Researcher: What surface does the binder cover on this target, a Pseudomonas protein containing an AraC family ligand binding domain?

Modeller: A largely helical patch, where leucines and small alanines form a nonpolar face bordered by charged and aromatic residues. All structures and binding outcomes here are computed predictions, with no assay behind them.

Researcher: The target sequence is: MTDSQSNSAANIIDSDERDGGVSRHEESLKLRIFFDSADWAVEHPTHGHSIEYCEPQMIAPHHHQEGTLIYADMGAVVIATEDQRWAIAPGRALWICPGIRHWTRTLHHVRIRSVLIDRALDDFLPSTCRYISVSPLLSEPIKATSVNSKSGQVNARDRALAALLIHEINIAR

The starting design, a 67-residue minibinder, is: MSAEKLASYAPVAKALYELLSEHFGGDPEETRPLFSPVFRFVLRIDGEEATDEEMEAVIAAVERALQ

Here is the predicted structure of the unmutated complex.
Amino acid sequence: MTDSQSNSAANIIDSDERDGGVSRHEESLKLRIFFDSADWAVEHPTHGHSIEYCEPQMIAPHHHQEGTLIYADMGAVVIATEDQRWAIAPGRALWICPGIRHWTRTLHHVRIRSVLIDRALDDFLPSTCRYISVSPLLSEPIKATSVNSKSGQVNARDRALAALLIHEINIAR
Amino acid sequence: MSAEKLASYAPVAKALYELLSEHFGGDPEETRPLFSPVFRFVLRIDGEEATDEEMEAVIAAVERALQ
């Protein structure tokens, strides 16, 4: 497994610039992925769920080991923990730390998008539950992750989306 | 980081740049400043770090590949 990967990669990076121009396609091939070599230590950094409720709902208390970003891109939602309550609506999400028990009440027609983030990434995420302002640069990865939760091997686009999502969580207000 | 290890990130670097470039309408002046910290984060997830020179090389290579 490891042997087939390293030699090809070195050729692309070792040279500053190749003499004579090459086509964009040929350069892409030389920058190419080496077949799935476990370049990413976390196989499934994120997974998501999207659900729409047409009627008010009370979602029973639960908890899970993953930290969770909860966003309503339509409608309003109240989320409660033992100590606090938050209201979210378009433009504002809630980060819930790993293991924090919470419950949810929807008020009207809502669309909830949730992204769960693997525990291996905990050190890169907020240590307290807090609001997260949602710009288009954050809402697009939330949607992409929550609408089409993937099984099997994570591809390069999935890794890029996850990295962008987590980065935006950290810098958001 | 070794040149071989850095090259193994080329697919993620390309995918990330494409996502950001699409968001910014193809403007590299908007894309590059966000690409760098996010790609460094990709590396940090694996316990890797890149120098500024390595980052510039990655950006140049990705931009050439996408032309």

How do they meet?

Modeller: The binder's first helix lays Val12, Ala15, Leu16, Leu19 and Leu20 along the target's Ala156 to Leu164 stretch, and His23 reaches target Pro136, Leu137 and Glu140. Its second helix runs from target Leu137 past His167 and Phe124 to Trp40, where binder Asp46 also forms a salt bridge with target Arg159. Each candidate mutates the working design, the best binder so far, and is compared with it.

Researcher: Does His23→Tyr with Pro37→Tyr enhance binding?

Modeller: No, predicted binding falls sharply, and no reliable pose emerges. Binder His23 hydrogen-bonds to target Glu140, while Pro37 only grazes target His167. The larger tyrosines may not fit, but either could be responsible.

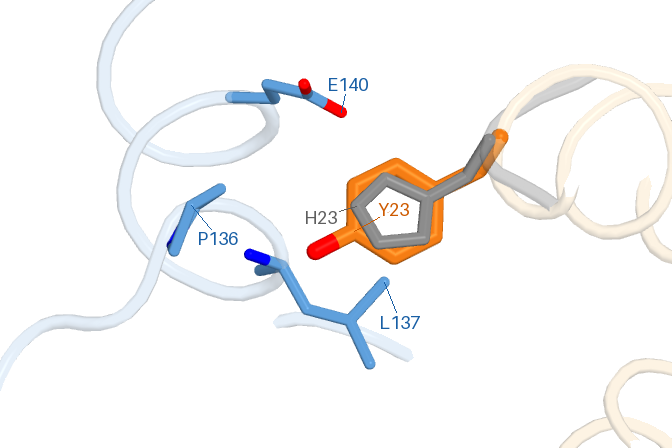
His23→Tyr beside target Pro136, Leu137 and Glu140, with the old side chain gray, the new one orange and target residues blue. The close-ups each come from a single predicted structure, whose polar contacts are dashed; the text goes by what most predictions agree on, which may be fewer bonds.

Researcher: Is Glu49→Thr an improvement?

Modeller: Yes, a predicted improvement, and it enters the working design. Neither residue at this binder loop position holds a steady target contact. The pose shifts, but the contacts don't explain the gain.

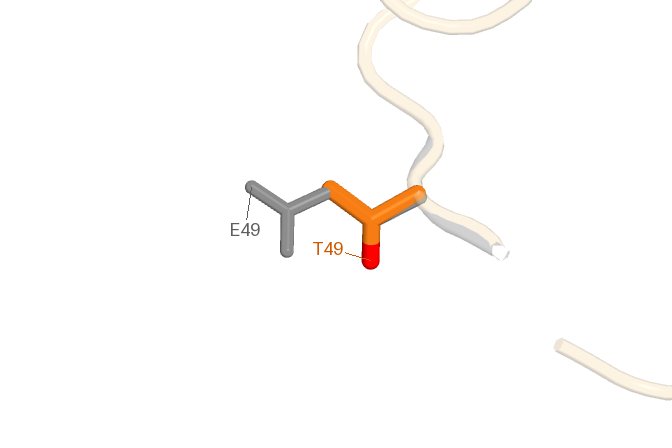
Glu49→Thr, with no target residue near enough to draw.

Researcher: Can you tell me whether Arg44→Ile improves or worsens binding?

Modeller: It worsens predicted binding. Both side chains rest against target Phe124, but the binder moves, losing Ile45's contact with that ring and His23's hydrogen bond to target Glu140. Arginine's long, flexible chain may suit this spot better than a branched one.

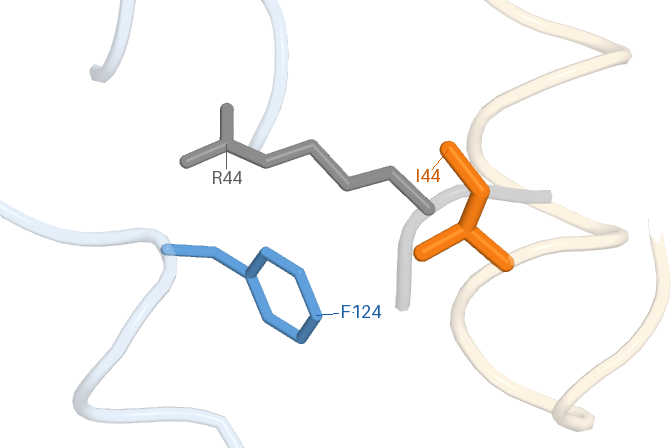
Arg44→Ile next to target Phe124.

Researcher: Does Val12→Glu strengthen binding?

Modeller: No, it is predicted to weaken it greatly. Glutamate keeps valine's contacts with target Ala156 and Arg159 and adds a salt bridge to the arginine, in a shifted pose. The contacts don't account for the loss: an attractive charge pair does not guarantee a better interface.

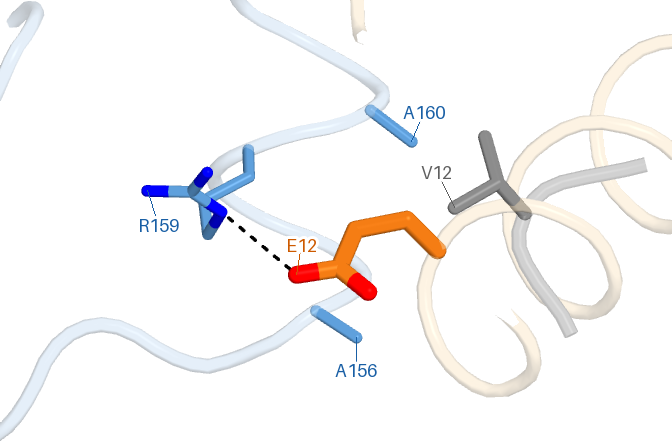
Val12→Glu with target Ala156, Arg159 and Ala160.

Researcher: Does Leu19→Ile represent an improvement?

Modeller: Yes, the prediction improves, so it is kept. The working design's leucine touches target Ala160 and Leu161, and isoleucine reaches Arg157 as well. As the pose adjusts, binder Val12 gains target Ala160. Branching closer to the backbone probably fits this shallow surface more snugly.

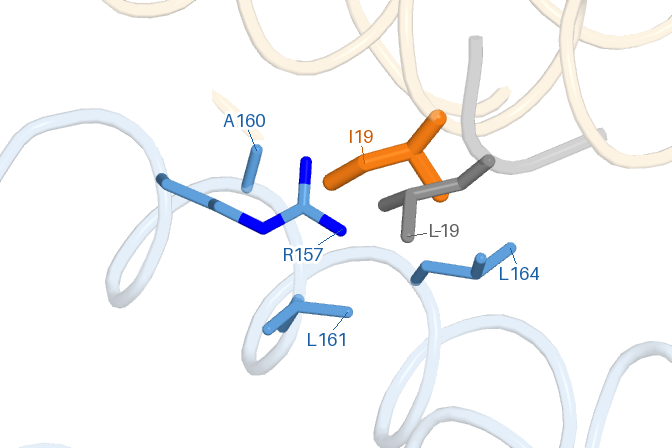
Leu19→Ile among target Arg157, Ala160, Leu161 and Leu164.

Researcher: Do Val12→Asp and Leu34→Lys together help or hurt?

Modeller: They help predicted binding, and both carry forward. Asp12 trades valine's contacts with target Trp40, Ala156, Arg159 and Ala160 for a salt bridge to Arg159. Lys34 still lies against target Leu137 and adds a salt bridge to Glu168. The binder shifts, its Leu20 gaining target Leu137 and its Val38 losing Ala163. Pairing charges at the rim plausibly helps, though neither mutation can take sole credit.

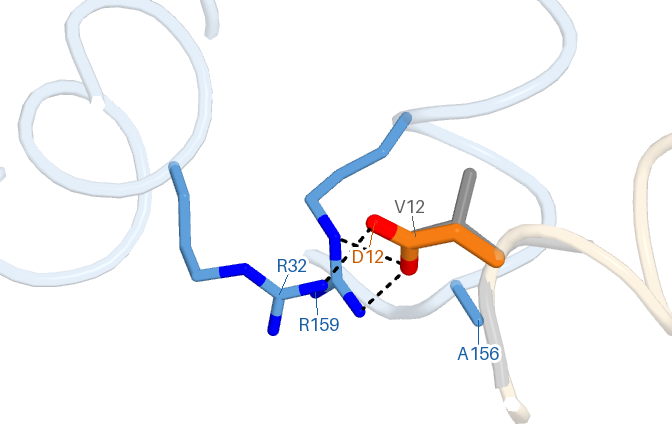
Val12→Asp near target Arg32, Ala156 and Arg159.

Researcher: Does Asp46→Ala with Glu48→Leu enhance binding?

Modeller: No, predicted binding is about the same, and neither is kept. Binder Asp46 now hydrogen-bonds to target Ser28 through its own backbone, and also to the backbone of target Arg32. Alanine loses both bonds and just brushes target Asp39, while position 48 has no steady contact either way. In the shifted pose, binder Phe41 gains target Ala163 and Ile45 gains Trp40, perhaps compensating.

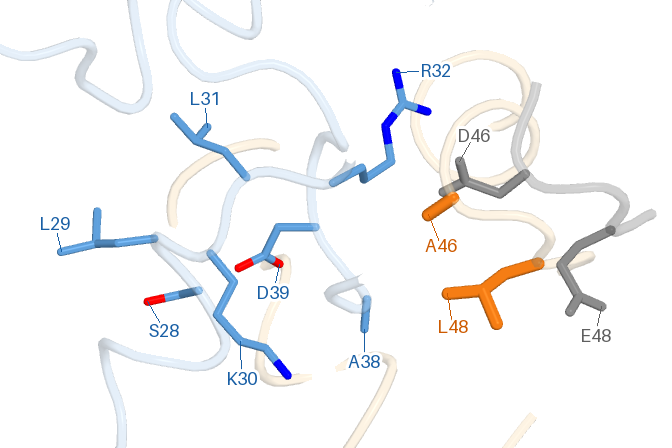
Asp46→Ala and Glu48→Leu by target Ser28, Arg32 and Asp39.

Researcher: Is Asp46→Ala alone an improvement?

Modeller: No, a large predicted regression, with no dependable pose. Losing the bonds to target Ser28 and Arg32 may matter in this setting. Leu48 apparently offsets the cost in the previous candidate, although it has no steady contact to show how.

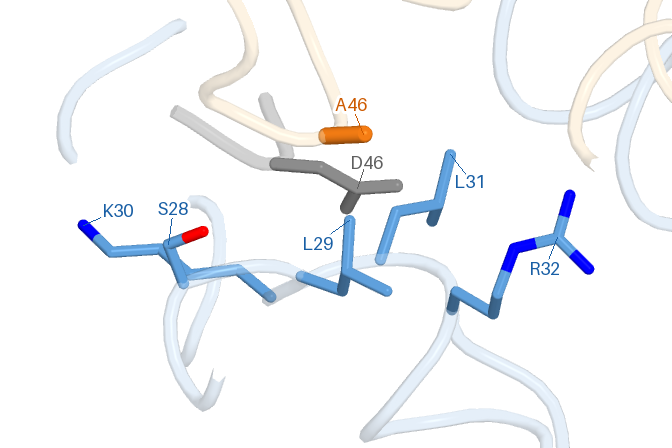
Asp46→Ala beside the target stretch from Ser28 to Arg32.

Researcher: What about Ala7→Leu, Ala15→Tyr, Leu20→Phe and Asp46→Leu: better or worse?

Modeller: Much worse in the prediction, which cannot place the binder with confidence. Binder Ala7 has no steady contact, but Ala15 sits against target Ala156, and Leu20 against Leu137 and Leu164. Rings could crowd those sites, and Asp46's polar side chain goes too, so the cause is unresolved.

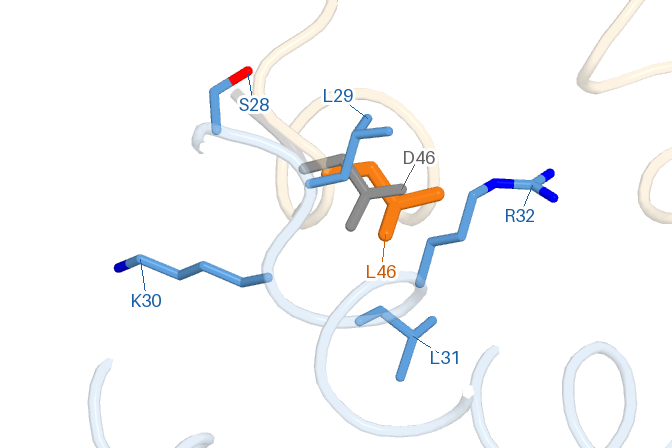
Asp46→Leu near target Ser28 through Arg32.

Researcher: Does Ile19→Met with Leu20→Gln strengthen binding?

Modeller: No, predicted binding drops steeply and the pose becomes uncertain. These binder positions cover target Arg157, Ala160, Leu161, Leu137 and Leu164. Glutamine's amide is a likely mismatch for the leucines, though flexible methionine may contribute.

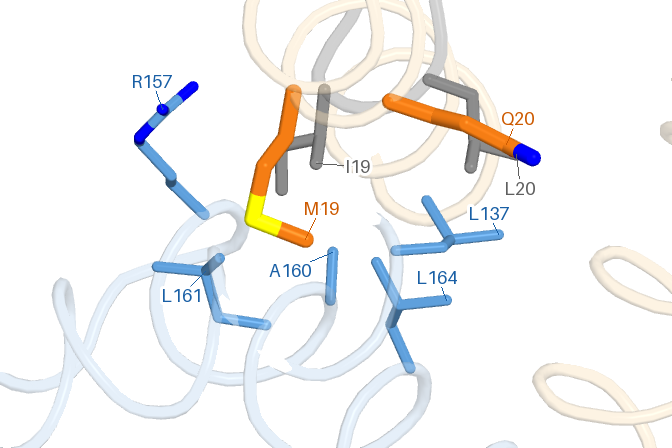
Ile19→Met and Leu20→Gln facing target Leu137, Ala160, Leu161 and Leu164.

Researcher: Do Asp12→Ile, Ile19→Leu, His23→Leu and Phe41→Leu add up to an improvement?

Modeller: No, predicted binding is neither better nor worse, so the working design stands. Ile12 swaps the salt bridge for nonpolar contact with target Arg159 and Ala160, and Leu19 trades target Arg157 for Leu164. Leu23 loses target Pro136 and the Glu140 hydrogen bond, and Leu41 loses Phe124. New contacts from binder Leu16, Phe24 and Pro37 may balance these losses.

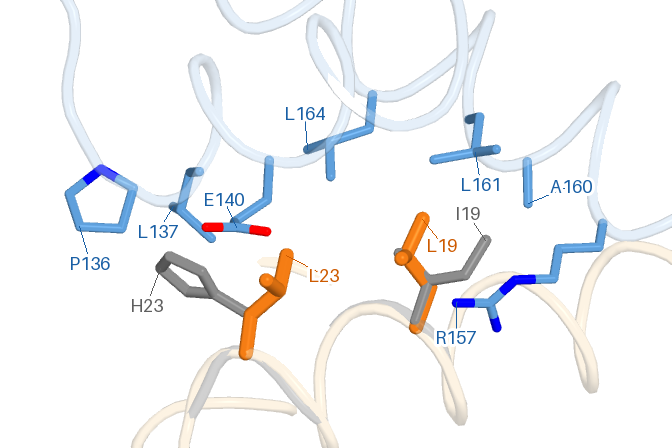
Ile19→Leu and His23→Leu with target Pro136, Leu137, Glu140, Arg157 and Leu161.

Researcher: Does Pro11→Asp with Val38→Arg improve or worsen binding?

Modeller: It worsens the prediction severely, leaving no trustworthy pose. Binder Pro11 hardly reaches target Ala156, whereas Val38 nestles against Leu164 and His167. A long, charged arginine may fit poorly there, although replacing proline could also alter the first helix.

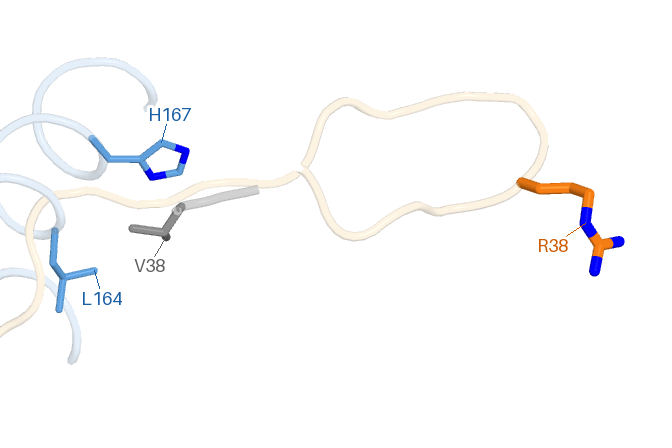
Val38→Arg against target Leu164 and His167.

Researcher: Does Val38→Tyr with Ile45→Glu enhance binding?

Modeller: No, it greatly reduces predicted binding, and the placement is unreliable. Tyrosine adds bulk where valine meets target Leu164 and His167. Glutamate brings charge where isoleucine meets target Leu31 and Phe124. Both candidates enlarging position 38 fare badly, but neither isolates it.

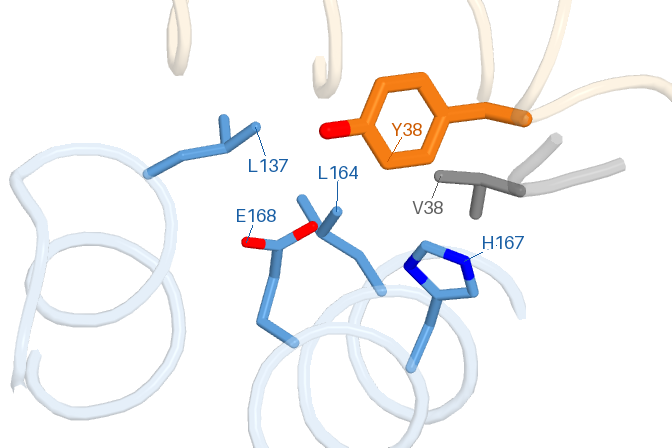
Val38→Tyr among target Leu137, Leu164, His167 and Glu168.

Researcher: Does Val42→Leu represent an improvement?

Modeller: No, a large predicted regression without a settled pose. Binder Val42 makes only glancing contact with target Ala163. That might suggest room to grow, but leucine apparently isn't accommodated with the present neighbors and pose.

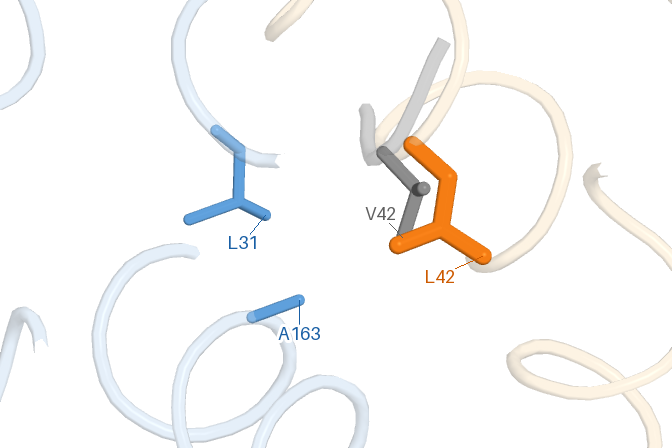
Val42→Leu near target Leu31 and Ala163.

Researcher: Do Lys14→Val, Phe41→Leu, Val42→Leu and Asp46→Ala improve or worsen binding?

Modeller: They improve predicted binding, and all four join the working design. Leu42 presses against target Trp40 and Ala163, with a backbone hydrogen bond to Trp40. Leu41 retains target Phe124, Ile166 and His167, Ala46 exchanges its predecessor's hydrogen bonds for contact with target Asp39, and position 14 still has no steady contact. In the new pose, binder Tyr9 hydrogen-bonds to Asp39 and Asp12 gains target Ala156, while Ile19 loses Ala160.

Val42→Leu and Asp46→Ala are each predicted to be very harmful alone, so context matters. Smaller side chains at 41 and 46 may let Leu42 settle in, but no candidate isolates that effect.

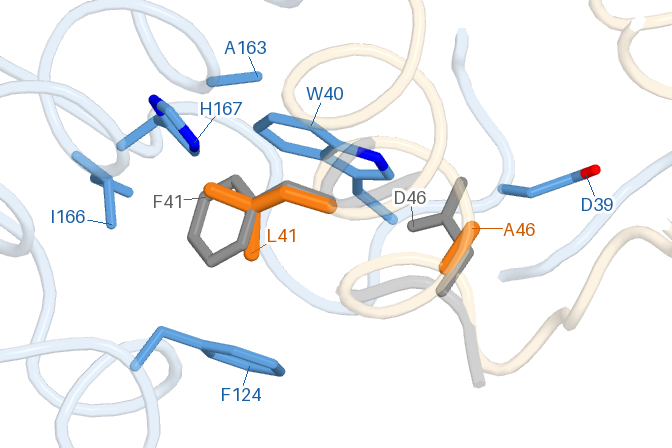
Phe41→Leu and Asp46→Ala with target Asp39, Trp40, Phe124, Ile166 and His167.

Researcher: Does Leu42→Glu with Ile45→Val strengthen binding?

Modeller: No, predicted binding is far weaker. Glu42 touches target Trp40, Arg159 and Ala163 but lacks the backbone hydrogen bond. Val45 keeps isoleucine's partners, target Trp40, Leu121 and Phe124. The binder shifts and its Tyr9 lets go of target Asp39. Charge against the tryptophan could be costly, as could the smaller valine.

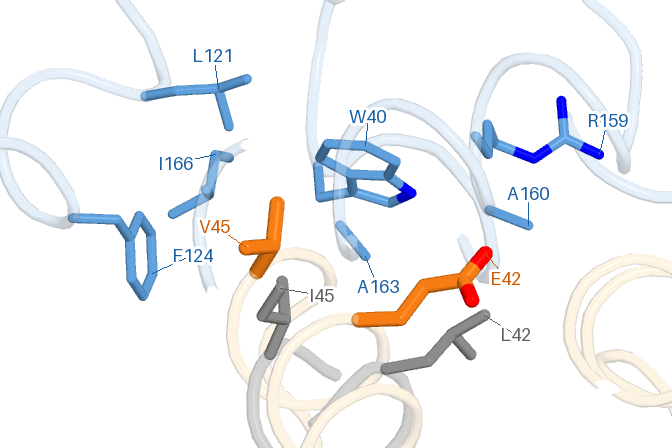
Leu42→Glu and Ile45→Val by target Trp40, Leu121, Phe124, Arg159 and Ala163.

Researcher: Is the combination of Lys5→Tyr, Leu16→Arg, Arg44→Lys and Ile45→Leu an improvement?

Modeller: No, a steep predicted regression, with no convincing pose. Binder Lys5 only skims target Asp39. Putting arginine where Leu16 covers target Ala160 is a plausible problem, though the gentler swaps at 44 and 45 also alter side chains touching target Phe124.

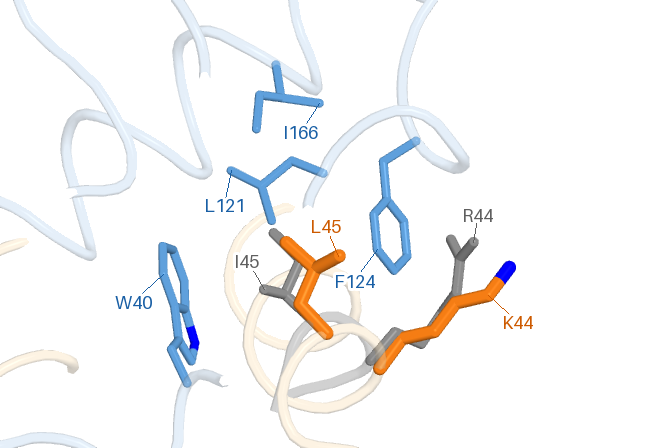
Ile45→Leu and Arg44→Lys near target Trp40, Leu121, Phe124 and Ile166.

Researcher: Does Glu4→Phe help or hurt binding?

Modeller: Neither; it looks neutral in the prediction and is not kept. The pose moves, but neither side chain steadily touches the target, so the ring seems to have nothing to grip.

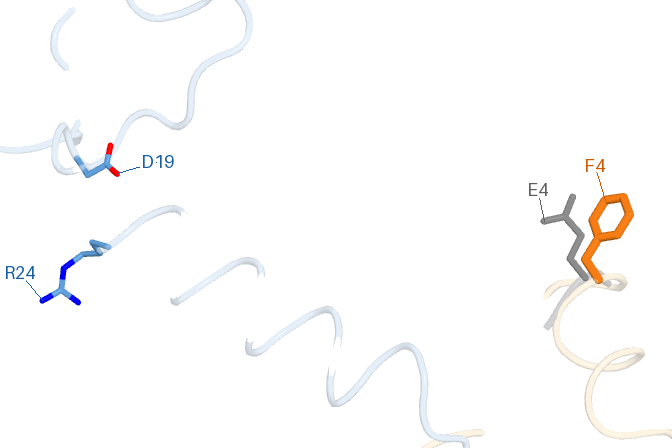
Glu4→Phe with target Asp19 and Arg24.

Researcher: Do Tyr9→Ala, Ala15→Leu, Leu16→Phe and Arg44→Asn enhance binding?

Modeller: No, predicted binding falls heavily, and the binder has no well-defined placement. Ala9 cannot make tyrosine's hydrogen bond to target Asp39, and Asn44 shortens a side chain resting on target Phe124. Positions 15 and 16 grow where they already meet target Ala156, Arg157 and Ala160. Any of these could contribute.

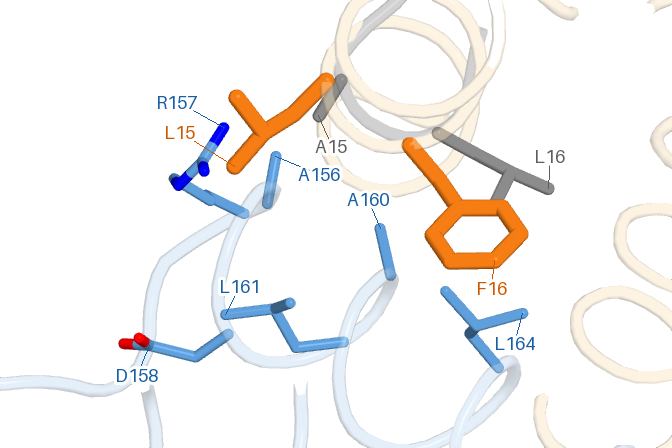
Leu16→Phe and Ala15→Leu facing target Ala156, Arg157 and Ala160.

Researcher: Which design comes out best overall?

Modeller: The one carrying Val12→Asp, Lys14→Val, Leu19→Ile, Leu34→Lys, Phe41→Leu, Val42→Leu, Asp46→Ala and Glu49→Thr. It is predicted to bind far better than the start, with a confidently modelled interface.

Its sequence is: MSAEKLASYAPDAVALYEILSEHFGGDPEETRPKFSPVFRLLLRIAGETATDEEMEAVIAAVERALQ

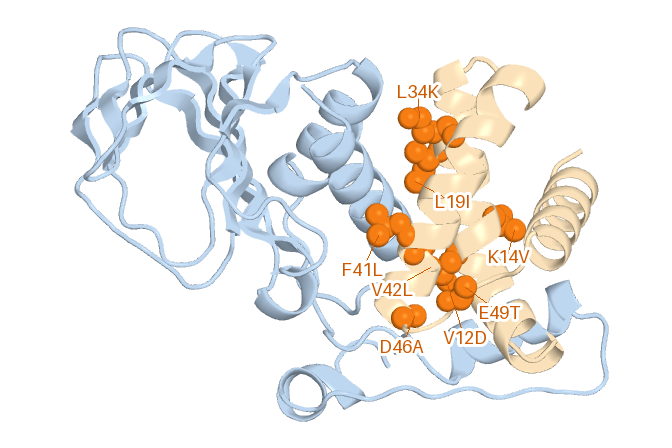
The final complex, with the target pale blue, the binder pale orange and side chains that differ from the start as orange spheres.

Researcher: So what does this target want from a binder?

Modeller: The predictions favor a closely fitted nonpolar core. On the binder's first helix, that means small Ala15 and aliphatic Leu16, Ile19 and Leu20 over the target's Ala156 to Leu164 stretch. On the second, it means compact Val38 against target Leu164 and His167, with Leu41, Leu42 and Ile45 covering Trp40, Leu121, Phe124, Ala163 and Ile166. Leu42 and Ala46 are favored only in combination with other mutations.

Around the rim, they favor binder Asp12 paired with target Arg159, Lys34 with Glu168 and Tyr9 with Asp39, plus Arg44 lying on target Phe124 and His23 on Pro136 and Leu137.

They argue against extra bulk at binder positions 15, 16, 20 and 38, and against charged or polar side chains in the core, though that evidence comes from combined mutations. They also disfavor isoleucine at 44 and glutamate at 12, even with its salt bridge.